Antibody Fv variants against Mycobacterium isoleucyl-tRNA synthetase

The target is isoleucyl-tRNA synthetase from Mycobacterium, possibly a single domain of it: MAADPESTAALPDGAGLVVLDGTVTAELEAEGWAKDRIRELQELRKSTGLDVSDRIRVVMSVPAEREDWARTHRDLIAGEILATDFEFADLADGVAIGDGVRVSIEKT

The starting Fv, with heavy and light chains each numbered sequentially: VH: QVQLQQSGPRLVRPSQTLSLTCAISGDSISNSYTAWSWIRQSPSRGLEWLGRTLKLLGRRNEYAVSVKSRITVNPDTSRNQFTLQLNSVTPEDTALYYCARNELYVESGNFDYWGQGTLVTVSS VL: QSALTQPASVSGSPGQSITISCTGTSSDIGYSDSVTWYQQHPDKAPKVLLYYLGKRPSGVSSRFSGSKSGNTASLTISGLQAEDQADYHCSSYAGSGAFVFGGGTKLTVL

Modelled complex:
């Protein structure tokens, strides 16, 4: 019924510590996810022939399990890819960039 | 299933224009998220990207600097095909010419479907 | 003209690992992660082997891996098999909508 004393003595504090460690890990994972999307979008800008200073309008389709991460980092992503407009919406025909994300871009 | 079928003459005389056609099935020349390229291969230079036509961010063509003054790539939406025209050819333009789909998705290679190849000899 | 530099040939015995390099500049390999490797058997069109540095299309063995450091991309083939004997090409985005290829590497499996 009770776990080992040494491991369970850490479990209440370890449960709190695990929650804290889990929170830090989740924040790092969300930031890592956003940076991966930025890198992919910067490669898409390059492959489509955009100049480094071109501004774009973006519509992004994000899987449901990633919506919180995407909304949290929206301004970071938009700023890094020079998006003057950045919206989330469903896309049937956008460009796949990674982790189930699709985008549509326009030059402004 | 995407297929690219090439056609055109295999022998061209120096100073003439090389013209090749690439017919597309299983996809559309009007697909906004793909580009359509010509690539050639020779023993001395290996694979060499020549140019492409694409619709994303407005219909436009992009060409390799080495051939930019002599090349035209033309989309033909009514026939779902695109052509290569290379003017003023010399024997150095002798090569195996491919058309290829230029996938713009990060999650796939740049040239994921290729035509069968057309060996073009430039000789008097 | 800004071709990427690959060794002209590489050889190895079955079971060995080999690496093929692809060296460019800060304007291509150093600029973009859109590096693609192609395998080409005789009389066939090139086929995508790895893309976006080292991602594998469905059906490509995990024996193939890719990476880059600075201006050099690398293809590593582990556990060489006879069917790996082919030509290998690298490509990179080179700015202004242009692409460049390496000169190609002939792999011989001894």
């Amino acid at each position: 019924m009770a776990a080992d004393p040494e491991s369970t003595a850490a479990l209440p504090d370890g449960a709190g510590l695990v929650v804290l460690d889990g929170t830090v890990t989740a924040e790092l994972e969300a930031e890592g996810w956003a940076k991966d999307r930025i890198r992919e979008l910067q490669e898409l800008r390059k492959s489509t022939g955009l100049d480094v200073s071109d501004r774009i309008r973006v519509v992004m389709s994000v899987p449901a399990e990633r919506e919180d991460w995407a909304r949290t980092h929206r301004d970071l992503i938009a700023g890094e890819i020079l998006a003057t407009d950045f919206e989330f919406a469903d896309l049937a025909d956008g460009v796949a960039i990674g982790d189930g994300v699709r985008v549509s871009i326009e030059k402004t | 299933q995407v297929q690219l079928q090439q056609s055109g003459p295999r022998l061209v005389r120096p100073s003439q224009t090389l013209s090749l056609t690439c017919a597309i099935s299983g996809d559309s020349i009007s697909n906004s998220y793909t580009a359509w390229s010509w690539i050639r291969q020779s023993p001395s230079r290996g694979l060499e990207w020549l140019g492409r036509t694409l619709k994303l961010l407005g219909r436009r063509n992009e060409y390799a600097v080495s051939v930019k003054s002599r090349i035209t790539v033309n989309p033909d939406t009514s026939r779902n095909q695109f052509t290569l025209q290379l003017n003023s050819v010399t024997p150095e333009d002798t090569a195996l010419y491919y058309c290829a789909r230029n996938e713009l998705y990060v999650e796939s290679g740049n040239f994921d479907y290729w035509g069968q190849g057309t060996l073009v000899t430039v000789s008097s | 003209q800004s071709a990427l530099t690959q060794p002209a040939s590489v050889s190895g015995s079955p079971g060995q690992s080999i690496t093929i390099s692809c060296t460019g500049t800060s304007s291509d390999i150093g600029y973009s992660d859109s590096v693609t490797w192609y395998q080409q058997h005789p009389d066939k069109a090139p086929k995508v082997l790895l893309y976006y540095l080292g991602k594998r299309p469905s059906g490509v063995s995990s024996r193939f891996s890719g990476s880059k450091s600075g201006n050099t991309a690398s293809l590593t083939i582990s556990g060489l098999q006879a069917e790996d004997q082919a030509d290998y090409h690298c490509s990179s985005y080179a700015g202004s909508g242009a692409f460049v290829f390496g000169g190609g590497t002939k792999l011989t499996v001894l």

All structures and binding effects here are computed, and would have to be confirmed by experiment.

Q: With the starting Fv as the reference, what does light Y31R in CDR-L1 do?

A: It is expected to reduce affinity. Light Tyr31 lies against target Lys46 and hydrogen-bonds to it through the backbone. The mutant cannot be placed reliably, but an arginine here would plausibly repel that lysine.

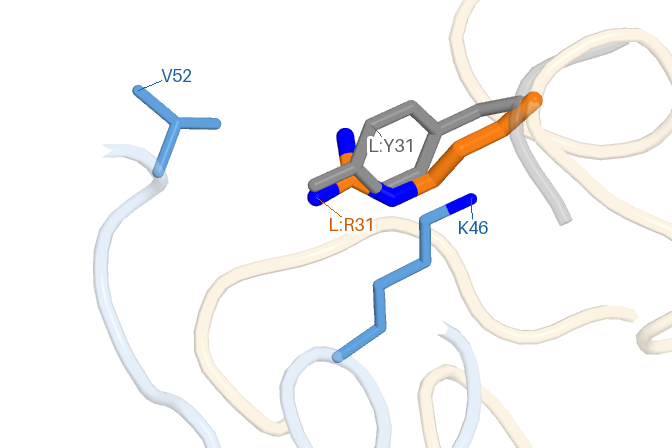
Light Y31R is overlaid on the reference pose near target Lys46 and Val52, with the old side chain gray, the new one orange and target residues blue. In every panel, a dashed line is a polar contact in that particular model; only those that persist from model to model count as bonds in the text.

Q: How does light D33W, in the same loop, fare?

A: The calculation disfavors it. Light Asp33 forms a salt bridge with target Arg39 and, despite their like charges, a backbone hydrogen bond with target Glu43. Tryptophan's position is uncertain, but it cannot supply the charge pair and may be too bulky.

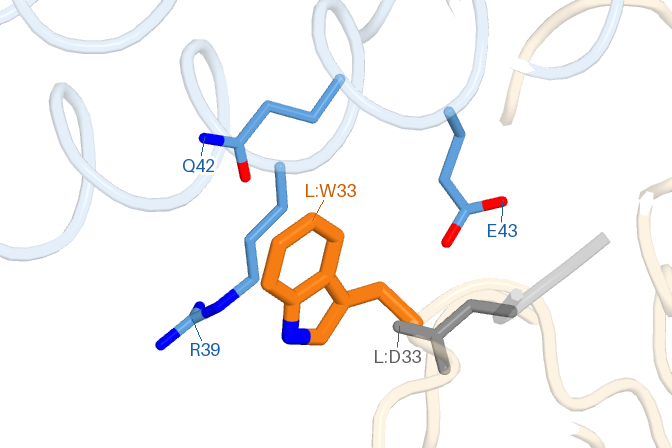
Light D33W is shown with target Arg39, Gln42 and Glu43.

Q: What follows from light Y31Q?

A: Predicted affinity is about the same, and the reference stays. Glutamine gives up the ring's packing against target Lys46 but keeps the backbone hydrogen bond. This suggests that the ring is dispensable and that arginine's difficulty is its charge.

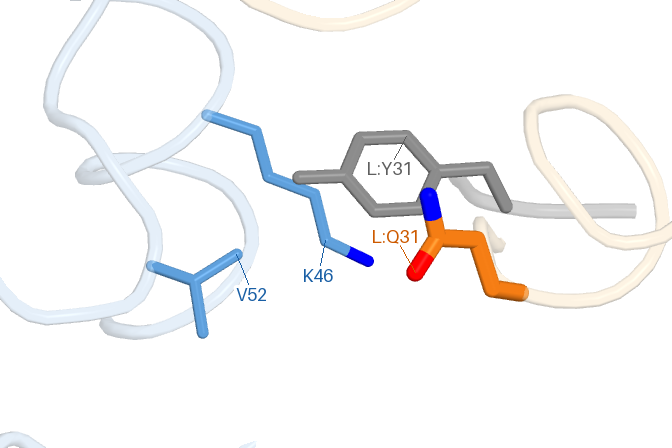
Light Y31Q appears beside target Lys46 and Val52.

Q: What is the effect of heavy Y33R in CDR-H1?

A: This mutant is less likely to bind, by the model. Heavy Tyr33 rests on target Asp93, Gly94 and Val95. Arginine gets no dependable placement despite the nearby acid, so a flat ring may suit this stretch better than a flexible, charged chain.

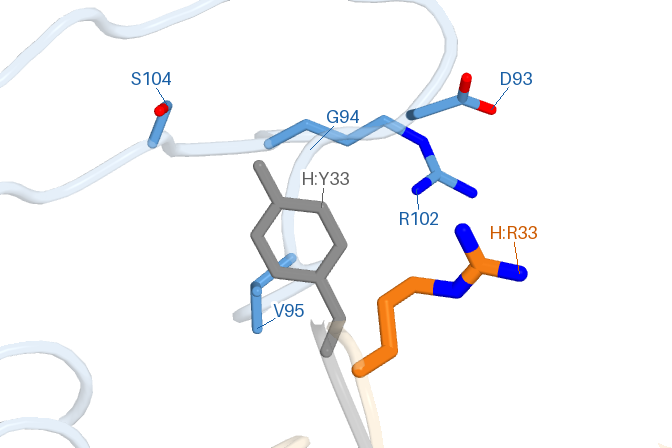
Heavy Y33R is shown with target Asp93, Gly94, Val95, Arg102 and Ser104.

Q: How does light G97R in CDR-L3 compare with the reference?

A: The calculation rates them about equally, and the edit is not kept. Glycine only grazes target Gly49, whereas arginine packs there, hydrogen-bonds to its backbone and forms a salt bridge with target Asp51. The cost of desolvating and ordering a long side chain may cancel these gains.

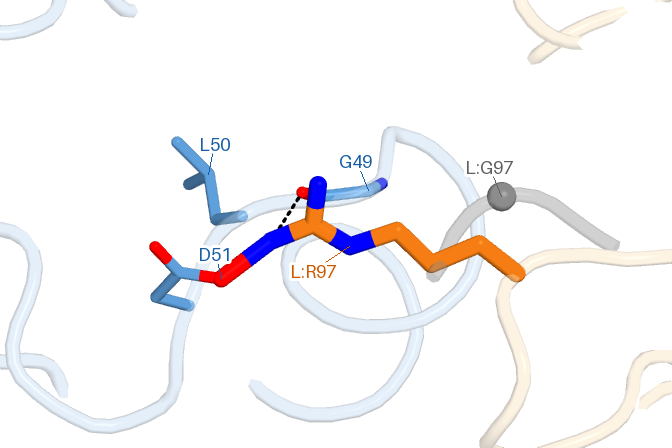
Light G97R appears with target Gly49, Leu50 and Asp51.

Q: What does heavy L57F in CDR-H2 do?

A: It is expected to enhance affinity greatly, and this mutant becomes the reference. Both side chains lie against target Leu50, Ile105, Glu106 and Lys107, but the broader ring probably covers their nonpolar surfaces more fully. Elsewhere, heavy Tyr33 gains a hydrogen bond to the backbone of target Ile105, and heavy Leu104 gains a backbone hydrogen bond to target Ser47. Heavy Glu107 stops packing against target Gly98.

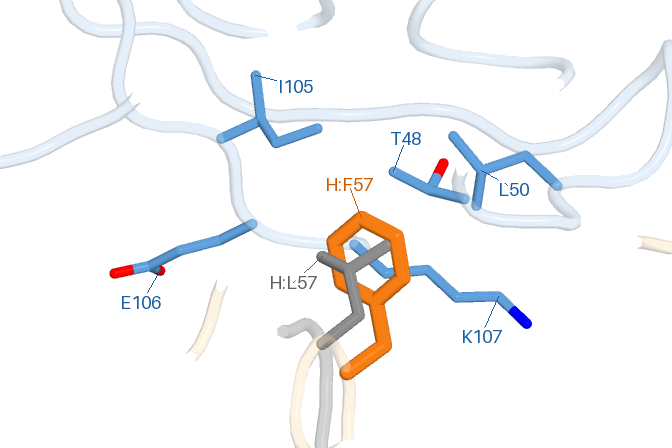
Heavy L57F is shown among target Thr48, Leu50, Ile105, Glu106 and Lys107.

Q: With heavy Phe57 in place, how does heavy L104H in CDR-H3 fare?

A: It is strongly disfavored by the calculation. Besides its backbone bond to target Ser47, heavy Leu104 sits against target Thr48. The mutant's pose is unresolved, though a rigid, polar ring may fit this helix end poorly.

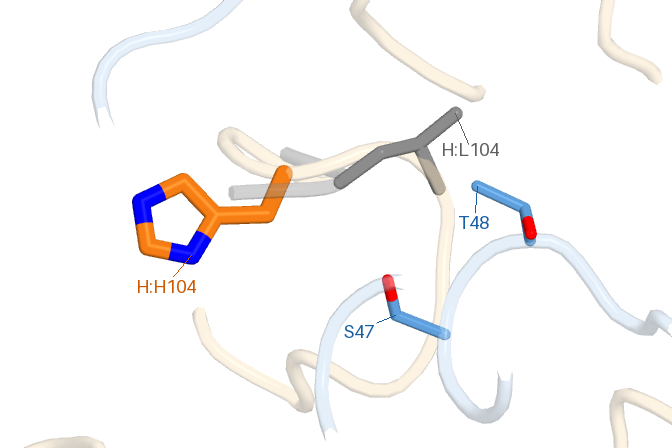
Heavy L104H is overlaid on the reference pose by target Ser47 and Thr48.

Q: What happens with light Y93L in CDR-L3?

A: Expected affinity hardly moves, so the reference is unchanged. In the reference, light Tyr93 contacts target Ser47, while leucine contacts both Lys46 and Ser47. An aliphatic side chain apparently serves as well as the ring.

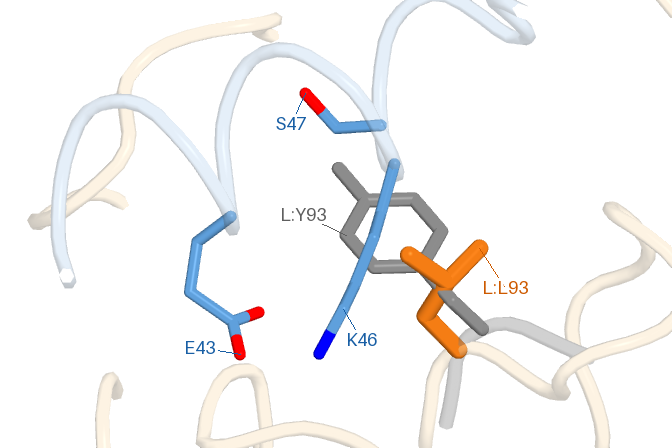
Light Y93L appears with target Glu43, Lys46 and Ser47.

Q: What about light Y93L + light F99Y, both in CDR-L3?

A: The pair is favored by the calculation and joins the reference. Light Leu93 again meets target Lys46 and Ser47, and light Tyr99 brushes Ser47 where phenylalanine has no lasting contact. Heavy Leu54 gains packing against target Thr48, while light Tyr52 loses its packing against target Glu43. Since Y93L alone is neutral, F99Y seems to make the difference, perhaps indirectly or in concert with the leucine.

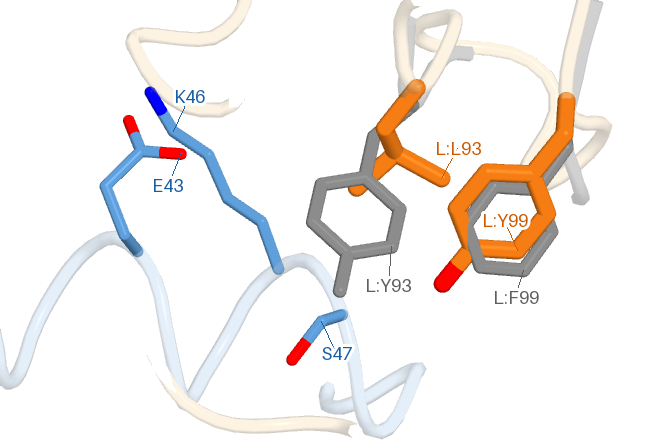
Light Y93L + light F99Y is shown with target Glu43, Lys46 and Ser47.

Q: How does heavy F57H compare with this reference?

A: By the model, it is less likely to bind. Histidine keeps phenylalanine's partners, adds packing and a hydrogen bond with target Thr48, and bonds to the backbone of target Lys107. These bonds may not repay the burial of a polar ring beside target Leu50 and Ile105.

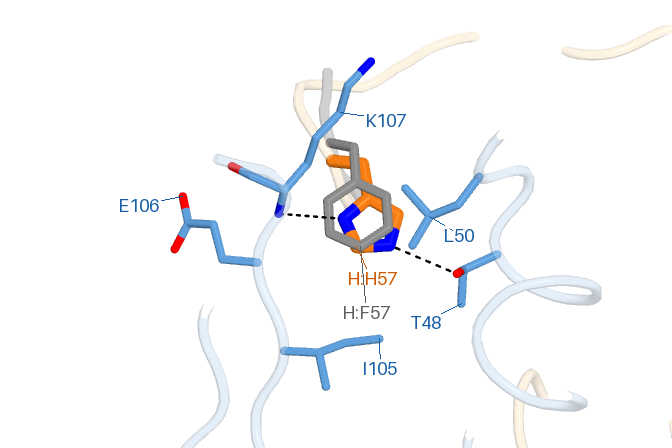
Heavy F57H appears among target Thr48, Leu50, Ile105, Glu106 and Lys107.

Q: What is the result of light D33Y + light L93R?

A: A large reduction in affinity is expected, and no trustworthy pose emerges. Tyrosine cannot keep the salt bridge to target Arg39, and arginine puts positive charge where leucine meets target Lys46. Either or both could be responsible.

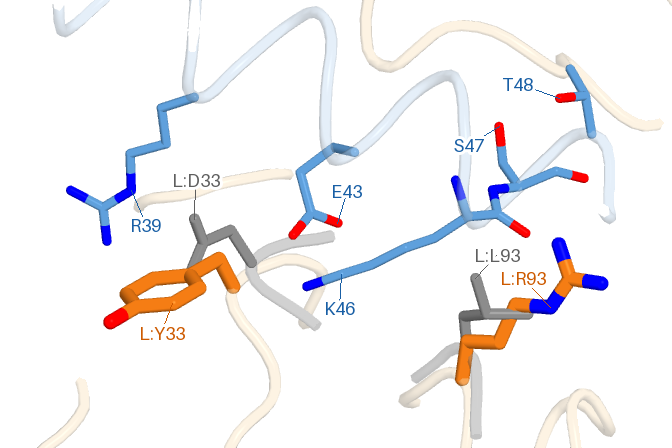
Light D33Y + light L93R is overlaid on the reference pose with target Arg39, Glu43, Lys46, Ser47 and Thr48.

Q: What does heavy L54E in CDR-H2 do?

A: The model makes this mutant far less likely to bind. Heavy Leu54 lies against target Thr48, and glutamate's contacts cannot be assigned. A charge among the nonpolar side chains of this loop is plausibly costly.

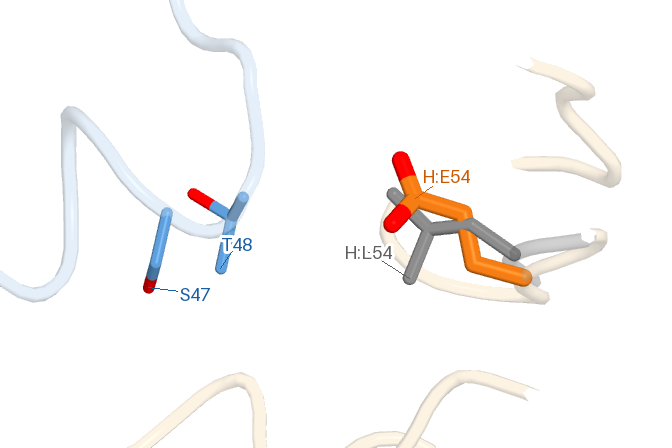
Heavy L54E is overlaid on the reference pose near target Ser47 and Thr48.

Q: How does heavy F111E + light S34L, in CDR-H3 and CDR-L1, fare?

A: The calculation strongly disfavors it and leaves its pose in doubt. Light Ser34 hydrogen-bonds to target Glu43, which the larger leucine side chain cannot do. Heavy Phe111 has no persistent target contact but may support its loop from within. The two effects cannot be separated.

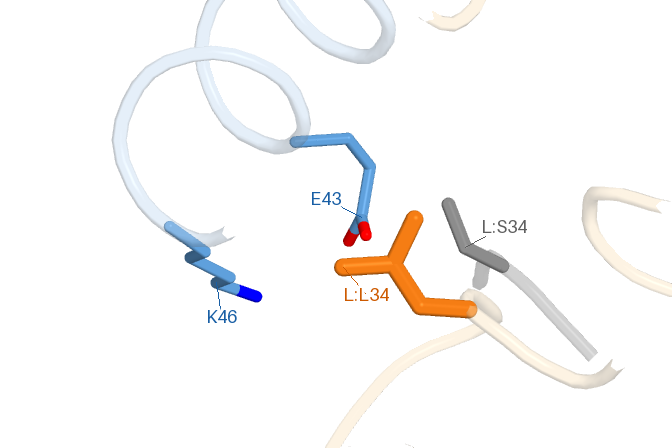
Light S34L is overlaid on the reference pose beside target Glu43 and Lys46.

Q: What follows from heavy E107Q + light K55R, in CDR-H3 and CDR-L2?

A: Together they are expected to reduce affinity sharply. Glutamine removes a like charge near target Glu40 but loses the packing against target Ile97. Light position 55 makes no stable contact before or after. Heavy Leu54 also leaves target Thr48, and light Leu53 leaves target Arg39. The interface may loosen broadly, but neither edit can be singled out.

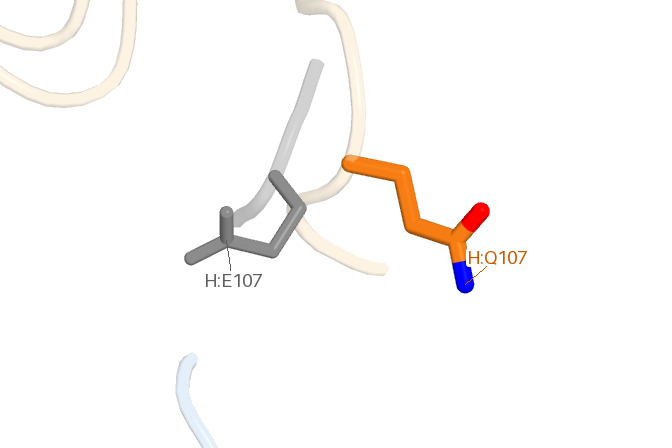
Heavy E107Q is shown with the old binder laid onto the new pose and no target residue near enough to draw.

Q: What is the effect of light S34R?

A: Binding is much less likely, by the model. Serine's hydrogen bond to target Glu43 gives way to glancing contacts with Glu43 and Ser47. Heavy Val106 loses target Glu40 and Glu43, and heavy Leu54 loses target Thr48. Despite its complementary charge, arginine may be too large for the space.

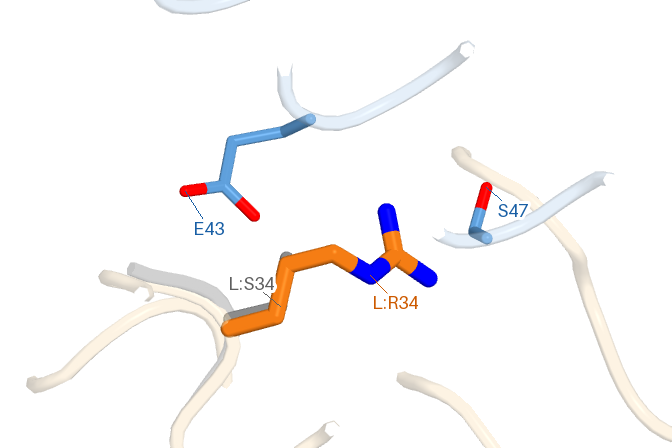
Light S34R appears with target Glu43 and Ser47.

Q: How does heavy Y105A in CDR-H3 fare?

A: It is strongly favored by the calculation and is carried forward. Tyrosine rests on target Val95, whereas alanine only skims Leu44, Val95 and Ala96. Heavy Glu107 gains a hydrogen bond to the backbone of target Gly98, although heavy Leu54 loses target Thr48 and light Ser34 loses its bond to target Glu43. These contacts do not readily explain so large a gain; removing the ring may let the loop settle better.

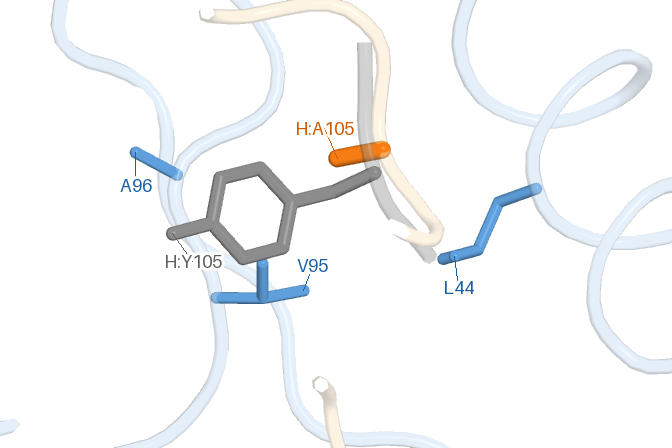
Heavy Y105A is shown with target Leu44, Val95 and Ala96.

The best design overall carries heavy L57F + heavy Y105A + light Y93L + light F99Y and is far more likely to bind than the start, by the model: VH: QVQLQQSGPRLVRPSQTLSLTCAISGDSISNSYTAWSWIRQSPSRGLEWLGRTLKLFGRRNEYAVSVKSRITVNPDTSRNQFTLQLNSVTPEDTALYYCARNELAVESGNFDYWGQGTLVTVSS VL: QSALTQPASVSGSPGQSITISCTGTSSDIGYSDSVTWYQQHPDKAPKVLLYYLGKRPSGVSSRFSGSKSGNTASLTISGLQAEDQADYHCSSLAGSGAYVFGGGTKLTVL

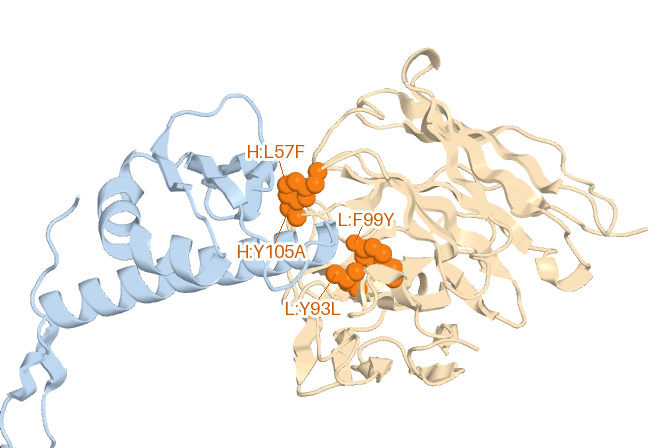
The final complex is shown with the target pale blue, the binder pale orange and the side chains that differ from the start as orange spheres.

The predictions favor nonpolar coverage of target Thr48, Leu50 and Ile105, with phenylalanine at heavy 57 and leucines at heavy 56 and 104. Heavy Arg52 and Arg60 bond to the backbone of target Ser47 and Thr48, respectively. Along the target's strands, the favored design uses heavy Tyr33 and Glu107 for both packing and hydrogen bonds, with a small residue at heavy 105. On the target helix, it pairs light Asp33 with Arg39, bonds light Ser32 to Glu43, and sets heavy Val106 and light Tyr52 against Glu40. Near target Lys46, light 31 accepts tyrosine or glutamine and light 93 accepts tyrosine or leucine, the latter favored alongside light Tyr99.

The calculations advise against histidine at heavy 57 or 104, glutamate at heavy 54, arginine at heavy 33 or light 31, and bulky residues at light 33 or 34. An added hydrogen bond or salt bridge does not by itself raise predicted affinity, so the size and polarity of a side chain should first suit its site.